The target was a CheW-like domain-containing protein from Pseudomonadota.

Target sequence: MANDIRAVLIPIETDRKLLLPNAMVAEVMAMRSVDDSDVDEDWILGTVLWRGWDIPLIDYGLLTGYQNDEPTALASTDNIAVLKCINHPEDLPYFAVLSRGIPKLQLVSRGDIQLHEEKDVNHHAIASLVSIEDEMADIPNMNYLETQLISLIGEPA

Starting minibinder sequence: MKRRRRDKEEEEREEIDFDEAIEEWMELLIFIFEEKIERKFKRGKKGEEDPEEIREAEIIFEILEEKFRSSNNREEKIFYINLALAFLDALKQ

In silico complex, binder last:
Amino acid sequence: MANDIRAVLIPIETDRKLLLPNAMVAEVMAMRSVDDSDVDEDWILGTVLWRGWDIPLIDYGLLTGYQNDEPTALASTDNIAVLKCINHPEDLPYFAVLSRGIPKLQLVSRGDIQLHEEKDVNHHAIASLVSIEDEMADIPNMNYLETQLISLIGEPA
Amino acid sequence: MKRRRRDKEEEEREEIDFDEAIEEWMELLIFIFEEKIERKFKRGKKGEEDPEEIREAEIIFEILEEKFRSSNNREEKIFYINLALAFLDALKQ
């Protein structure tokens, strides 16, 4: 009888998910054309057109660095999860995260989340590491992600 | 960050949607904090945690939650979300 949190699990790579409140996800959509960006960062894949916005698309898994991973080519079976930028919405209202599979809506009750401590995983974009039903998930640091994107993409004069 | 023109009703709905996301974010952080404290309490029973630090953490987070809930200002709510995130990060030990 516990419907405490409606959450979305976004598959980032094998055995690793991104965990967010459902209300943070504006839309999940199939992969579409990605326009090149002027940014020389491999985890910024470019921009996608969404509801009249050109929003950045990022590879969160590459950013947060399983350091032996090389960029994986985009596939037509990938998905795009559009996230709300709650910290700096006037500068960047949305950005998108590459999803390596279909995001899952998960009802989360007290006791379903367990803390997961991997001493070798340490990145500013990760606020916390948890597991839910034996799946590893990151709680992202949205302020860090938004700030990095705003700084790197910049606003046209 | 190109933006098409939007009518007023669309802008108002987006503001409500962002406010909803802010509230759900804090609920998730509370849930994570409760798990961290439960873990520290169990470790305290084994002599692995300082009970005073556990009580201090509970007091600090309760204040953060109270400040978040009593705020009528989106910017203040976001400030307390980020302060709660930083506090949770400091509790990683």
């Amino acid at each position: 009888m516990a419907n405490d949190i409606r959450a979305v699990l976004i598959p980032i790579e094998t055995d690793r998910k991104l965990l967010l409140p459902n209300a943070m996800v504006a839309e999940v959509m199939a992969m579409r054309s990605v326009d090149d960006s002027d940014v020389d960062e491999d985890w910024i894949l470019g921009t996608v057109l969404w509801r009249g916005w050109d929003i950045p698309l990022i590879d969160y898994g590459l950013l947060t660095g399983y350091q032996n991973d090389e960029p994986t080519a985009l596939a037509s079976t990938d998905n795009i999860a559009v996230l709300k930028c709650i910290n700096h919405p006037e500068d960047l209202p949305y950005f998108a995260v590459l999803s390596r599979g279909i995001p899952k809506l998960q009802l989360v009750s007290r006791g379903d989340i367990q803390l997961h401590e991997e001493k070798d995983v340490n990145h500013h974009a990760i606020a916390s590491l948890v597991s839910i039903e034996d799946e590893m998930a990151d709680i992202p640091n949205m302020n860090y992600l938004e700030t990095q994107l705003i700084s790197l993409i910049g606003e046209p004069a | 960050m190109k933006r098409r023109r939007r009518d007023k009703e669309e802008e108002e709905r987006e503001e409500i949607d962002f406010d909803e996301a802010i509230e759900e974010w804090m609920e998730l952080l509370i849930f994570i904090f409760e798990e961290k404290i439960e873990r520290k309490f169990k470790r305290g029973k084994k002599g692995e945690e300082d009970p005073e630090e556990i009580r201090e953490a509970e007091i600090i987070f309760e204040i953060l939650e109270e400040k978040f809930r009593s705020s009528n200002n989106r910017e203040e709510k976001i400030f307390y979300i980020n302060l709660a995130l930083a506090f949770l990060d400091a509790l990683k030990q």

All structures and binding effects described here were predicted by computation, and none was measured experimentally.

## Mutant 1

The first mutant combined M to Y at position 1, L to G at position 28 and K to R at position 92. It was a far poorer predicted binder than the starting design, and could not be placed reliably on the target. In the binder's first helix, L28 had rested against target I5 and P21. Glycine removes that hydrophobic side chain and tends to destabilize helices, making it a plausible but unproven cause.

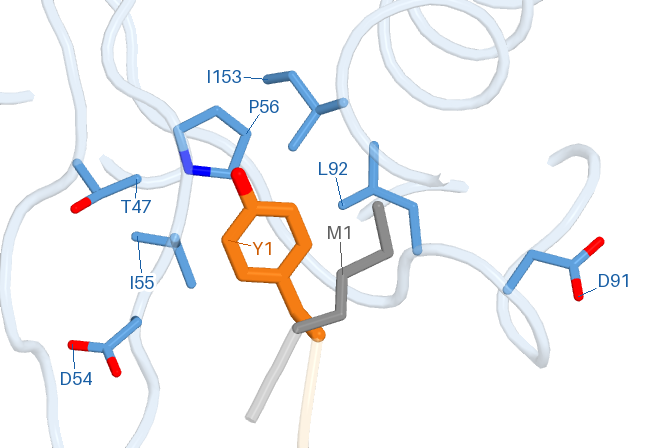
M to Y at position 1 near target D54, P56 and L92, with the old side chain in gray, the new one in orange and target residues in blue. Each close-up shows one of several predicted models, with close polar atoms joined by dashes; the description keeps to bonds found in a majority of the models.

## Mutant 2

Replacing E with I at position 24 gave a poorer predicted binder. The glutamate had lain against target P21 and A23 and hydrogen-bonded to the A23 backbone. Isoleucine kept P21 and reached I5, but cannot form that bond, suggesting that added hydrophobic contact did not compensate for the lost polar group.

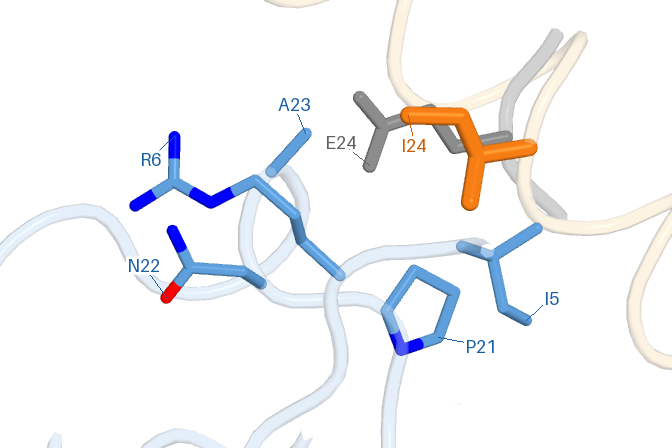
E to I at position 24, with target I5, P21 and A23.

## Mutant 3

With R to D at position 4, predicted binding was essentially unchanged. The arginine had only grazed target R51, and the aspartate made no lasting contact, so the charge reversal probably lay too far out to matter.

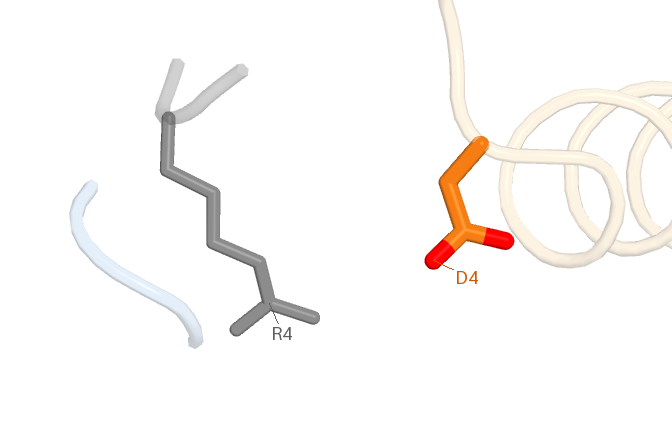
R to D at position 4, with the old binder overlaid on the new pose and no target residue near enough to draw.

## Mutant 4

D to L at position 17, together with K to R at position 92, produced a better predicted binder, which became the incumbent. Binder L17 only brushed target A23 and K84. In the binder's third helix, R92 replaced a glancing lysine contact with packing on target L129 and a hydrogen bond to the V121 backbone, an interaction suited to arginine's long reach and multiple donors. Binder I32 also gained target I113 and V130, but neither replacement could be credited alone.

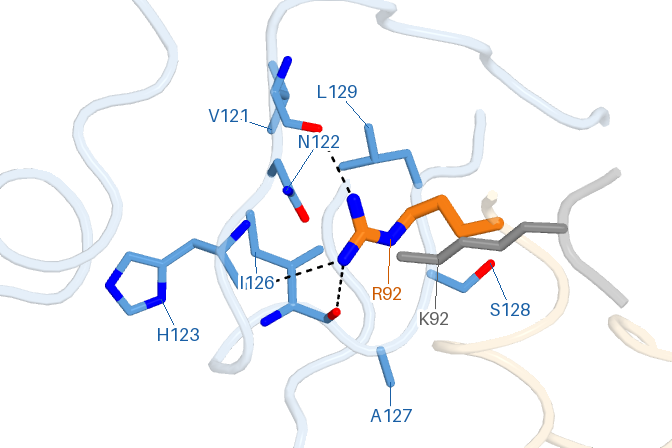
K to R at position 92, with target V121, A127 and L129.

## Mutant 5

After D to P at position 89, the design was about as likely to bind as the incumbent, by the model. The aspartate had hydrogen-bonded to target H124 and, through its backbone, to A127. Proline simply packed against A127, and binder R92 lost its bond to target V121. These bonds appeared dispensable, or were offset by new contacts such as binder Q93 with target L115.

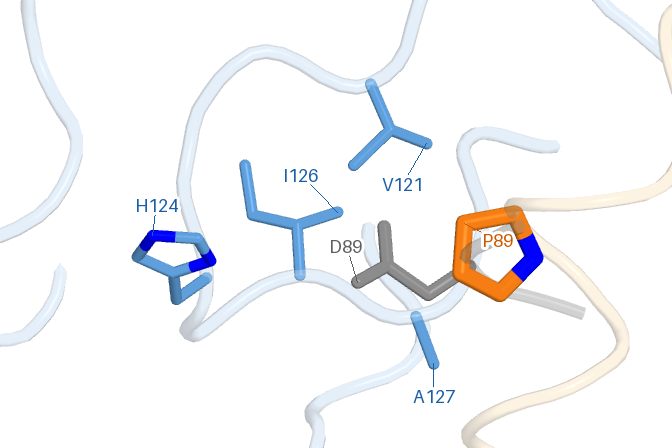
D to P at position 89, with target H124 and A127.

## Mutant 6

L to V at position 88 made the design far less likely to bind, by the model. Leucine had scarcely reached target A127, and valine scarcely reached S128, so direct contacts did not explain the drop. Binder I32 lost target I113 and V130, however, hinting that the shorter, branched valine had altered how the binder's helices sat together.

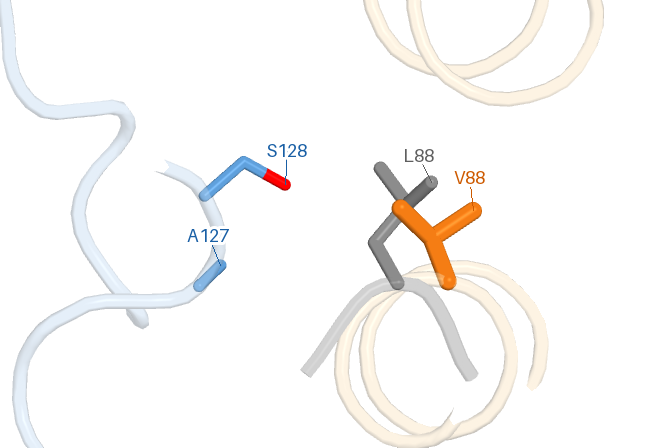
L to V at position 88, with target A127 and S128.

## Mutant 7

Carrying E to R at position 14 and R to W at position 39, this mutant was a poorer predicted binder. Binder position 14 had little contact either way. Binder R39 had packed on target L115 and formed a salt bridge with E117, whereas tryptophan retained only L115. Losing the charge pair may have contributed.

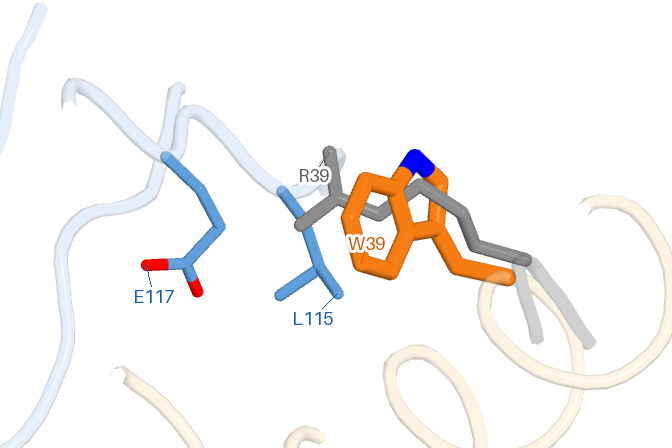
R to W at position 39, with target L115 and E117.

## Mutant 8

E to R at position 24, I to M at position 32 and R to E at position 92 yielded a far poorer predicted binder, with no dependable binding arrangement. The original residues had engaged target P21, the hydrophobic I113, V130 and I139, and the V121 backbone, respectively. With two charges reversed and a compact side chain made flexible, the cause could not be isolated.

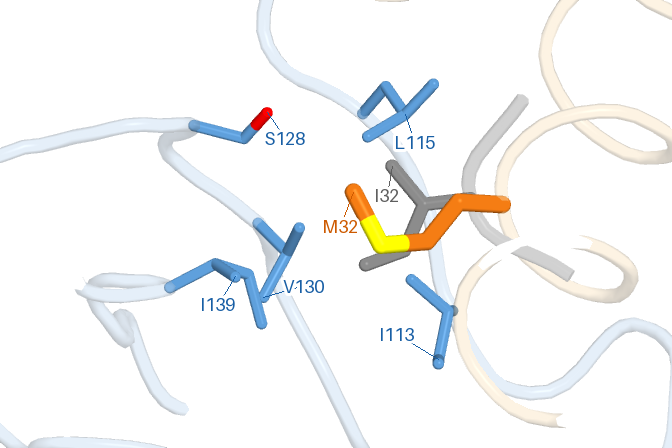
I to M at position 32, with target I113, V130 and I139.

## Mutant 9

The replacement of E with L at position 35 left predicted binding much as it was. Leucine kept the glutamate's contact with target L115 and added I113, a reasonable hydrophobic match. Meanwhile binder F31 lost target V108 and S109, so gains and losses may have cancelled. The incumbent was retained.

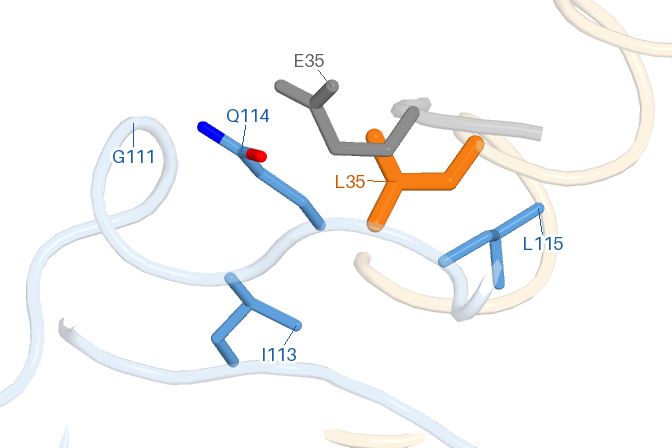
E to L at position 35, with target I113 and L115.

## Mutant 10

With E to G at position 24 and K to P at position 45, the design was much less likely to bind, by the model. Glycine gave up most of the packing on target P21, while binder position 45 had no steady contact before or after. Both replacements fell in the first helix and introduced residues that disfavor helices, so either could have been responsible.

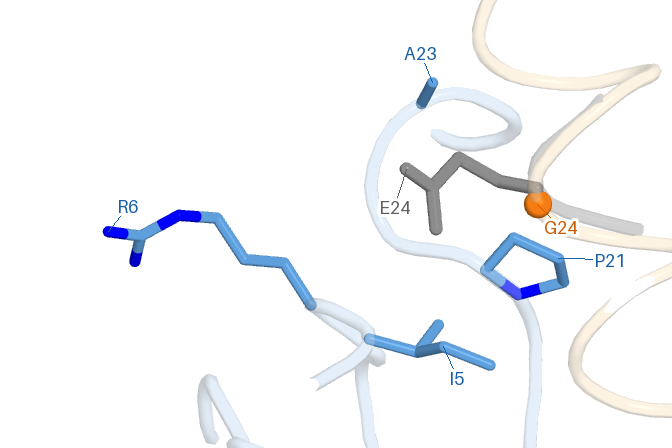
E to G at position 24, with target P21 and A23.

## Mutant 11

Three replacements, F to Y at position 31, I to Y at position 32 and E to Q at position 35, gave a much poorer predicted binder that found no reliable position on the target. Binder F31 had covered target I5, V108, S109 and R110, and binder I32 had fitted against target I113, V130 and I139. The tyrosines may have brought too much bulk or polarity to this largely hydrophobic surface.

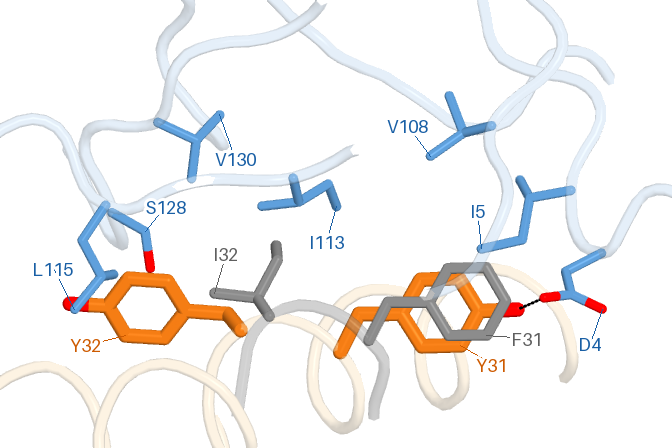
F to Y at position 31 and I to Y at position 32, with target I5, V108, I113 and V130.

## Mutant 12

W to Y at position 25 made the design more likely to bind, by the model, and it became the incumbent. Tyrosine preserved the tryptophan's packing on target L20, P21, M24 and M142, lost that on I139 and P140, and reached I86. It also hydrogen-bonded to the backbone of target P140 and M142, while binder L28 took up contact with target I139. The smaller ring probably suited the site because it combined hydrophobic packing with a hydroxyl able to satisfy backbone groups.

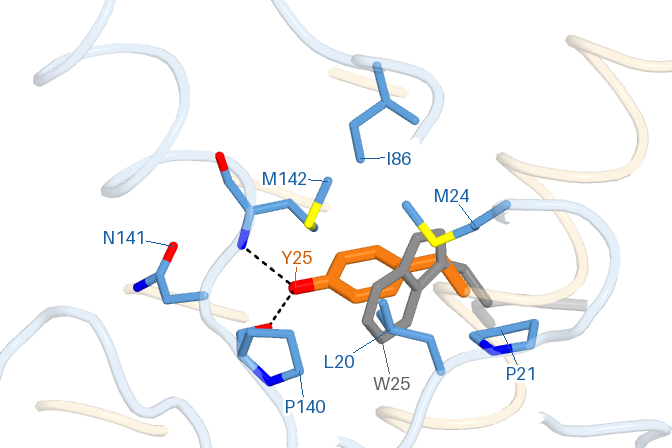
W to Y at position 25, with target P21, M24, P140 and M142.

## Mutant 13

Pairing F to W at position 31 with R to L at position 92 made no appreciable difference to predicted binding. Tryptophan kept the phenylalanine's contacts and extended to target N3. Leucine lost the arginine's contact with target N122 and its bond to the I126 backbone. Either both replacements were tolerated or their effects offset each other.

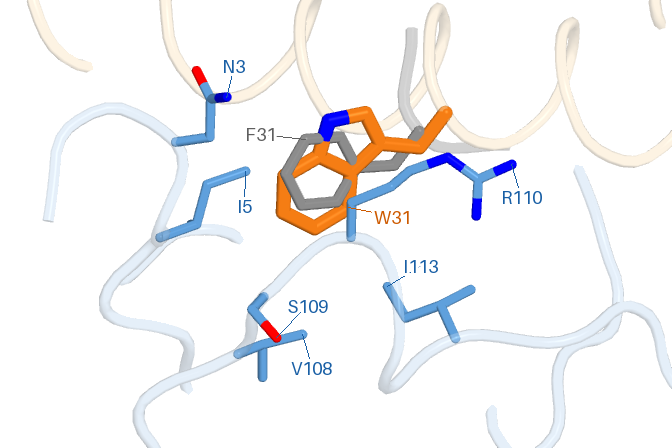
F to W at position 31, with target N3, I5, R110 and I113.

## Mutant 14

A far poorer predicted binder resulted from L to D at position 17 and I to F at position 81. Local contacts changed little, with binder position 17 still skimming target K84 and binder position 81 still meeting target I86. Binder Y25, however, lost its bond to the target M142 backbone. The larger ring may have shifted the fit, although the restored aspartate could also have contributed.

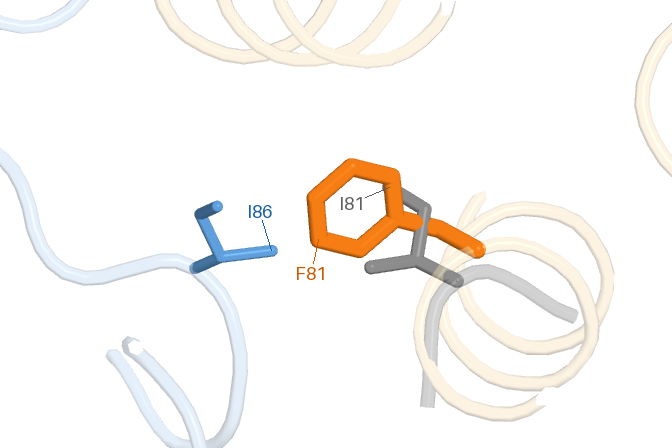
I to F at position 81, with target I86.

## Mutant 15

E to Q at position 27, E to L at position 35 and K to T at position 36 gave a better predicted binder and a new incumbent. Binder Q27 kept contact with target I5, L35 spread from target L115 to I113 and R110, and the shorter T36 largely withdrew from L115. Binder I32 now reached target L115, and binder E38 formed a salt bridge with target R110, while binder R39 lost its bridge to target E117. Since L35 alone had been neutral in an earlier background, the gain probably depended on its companions or on Y25.

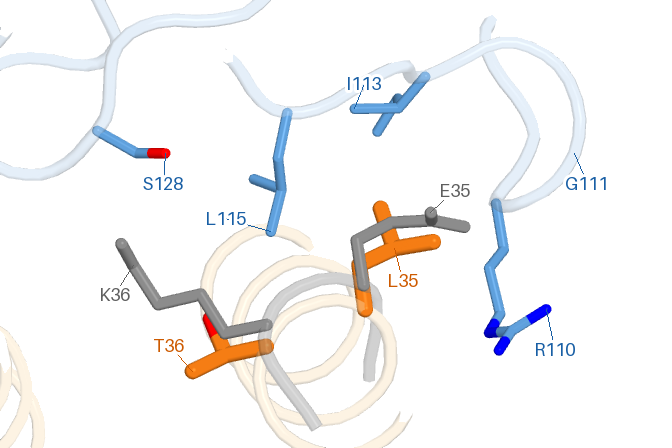
E to L at position 35 and K to T at position 36, with target R110, I113 and L115.

## Mutant 16

F to Y at position 31, I to Y at position 81 and R to I at position 92 left the design far less likely to bind, by the model. Binder Y31 gained a bond to the target N3 backbone but lost I113, and binder Y81 remained against target I86. Binder I92 kept target V121 but could not reproduce the arginine's bonds to the I126 and A127 backbone. Leucine at 92 had accompanied a neutral result, so the tyrosines were also suspect.

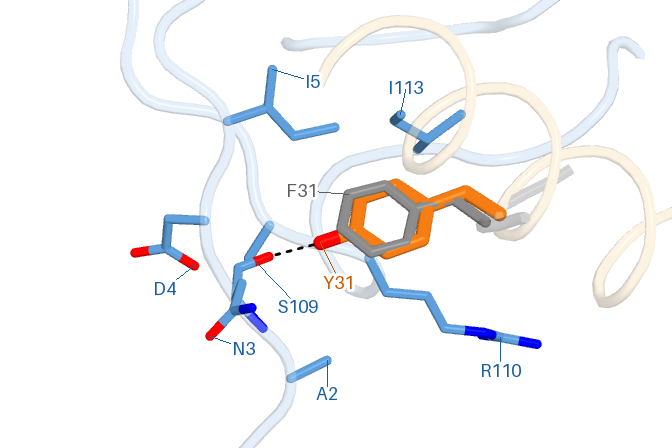
F to Y at position 31, with target N3, I5, R110 and I113.

## Mutant 17

With K to M at position 2, the design was neither a better nor a poorer predicted binder. Neither side chain made steady contact with the target, and the incumbent stood.

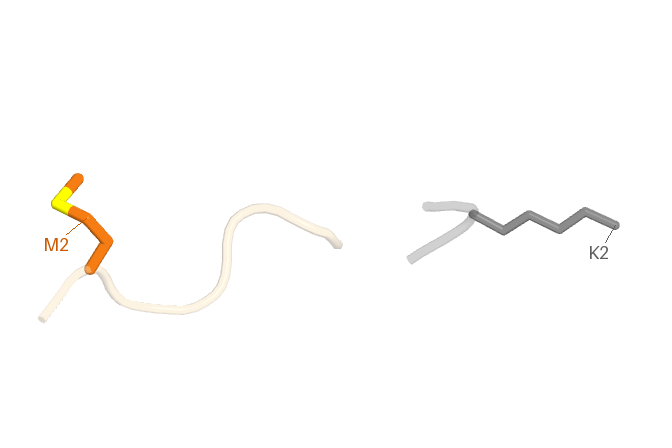
K to M at position 2, with the old binder overlaid on the new pose and no target residue near enough to draw.

## The final design

Mutant 15 was the best overall, a far better predicted binder than the starting design, with a confidently modelled interface. It carried L17, Y25, Q27, L35, T36 and R92.

Final sequence: MKRRRRDKEEEEREEILFDEAIEEYMQLLIFIFELTIERKFKRGKKGEEDPEEIREAEIIFEILEEKFRSSNNREEKIFYINLALAFLDALRQ

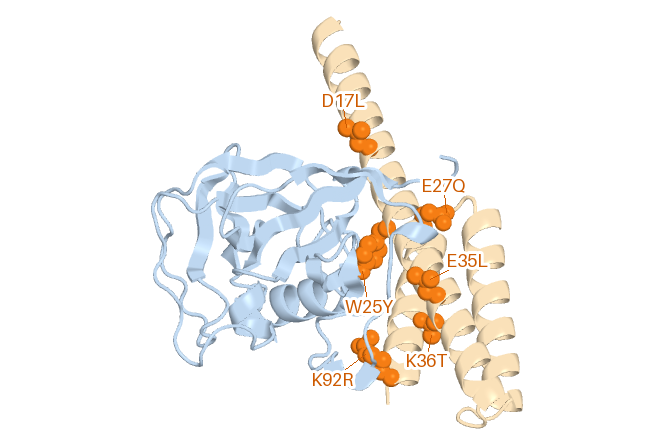
The final complex, with the target in pale blue, the binder in pale orange and side chains differing from the start as orange spheres.

The predictions favored a first helix presenting hydrophobic L28, F31, I32 and L35 to the target surface around I5, P21, I113, L115 and I139. At binder position 25 they preferred tyrosine, which could both pack and bond to the target backbone at P140 and M142. Charged residues bordered this core, with binder E34 and E38 meeting target R110, and binder R39 and R43 meeting the acidic target E117 and E118. Binder F18, I22 and I81 gathered around target I86, while binder R92 reached the target's I126 and A127 backbone, although arginine there was not shown to be essential.

The predictions argued against isoleucine in place of binder E24 and against valine in place of L88, despite the latter position's minimal contact. Less certainly, because they appeared only in combinations, they disfavored glycine within the first helix, tyrosine at binder positions 31 and 32, aromatic residues at 81 and tryptophan at 39.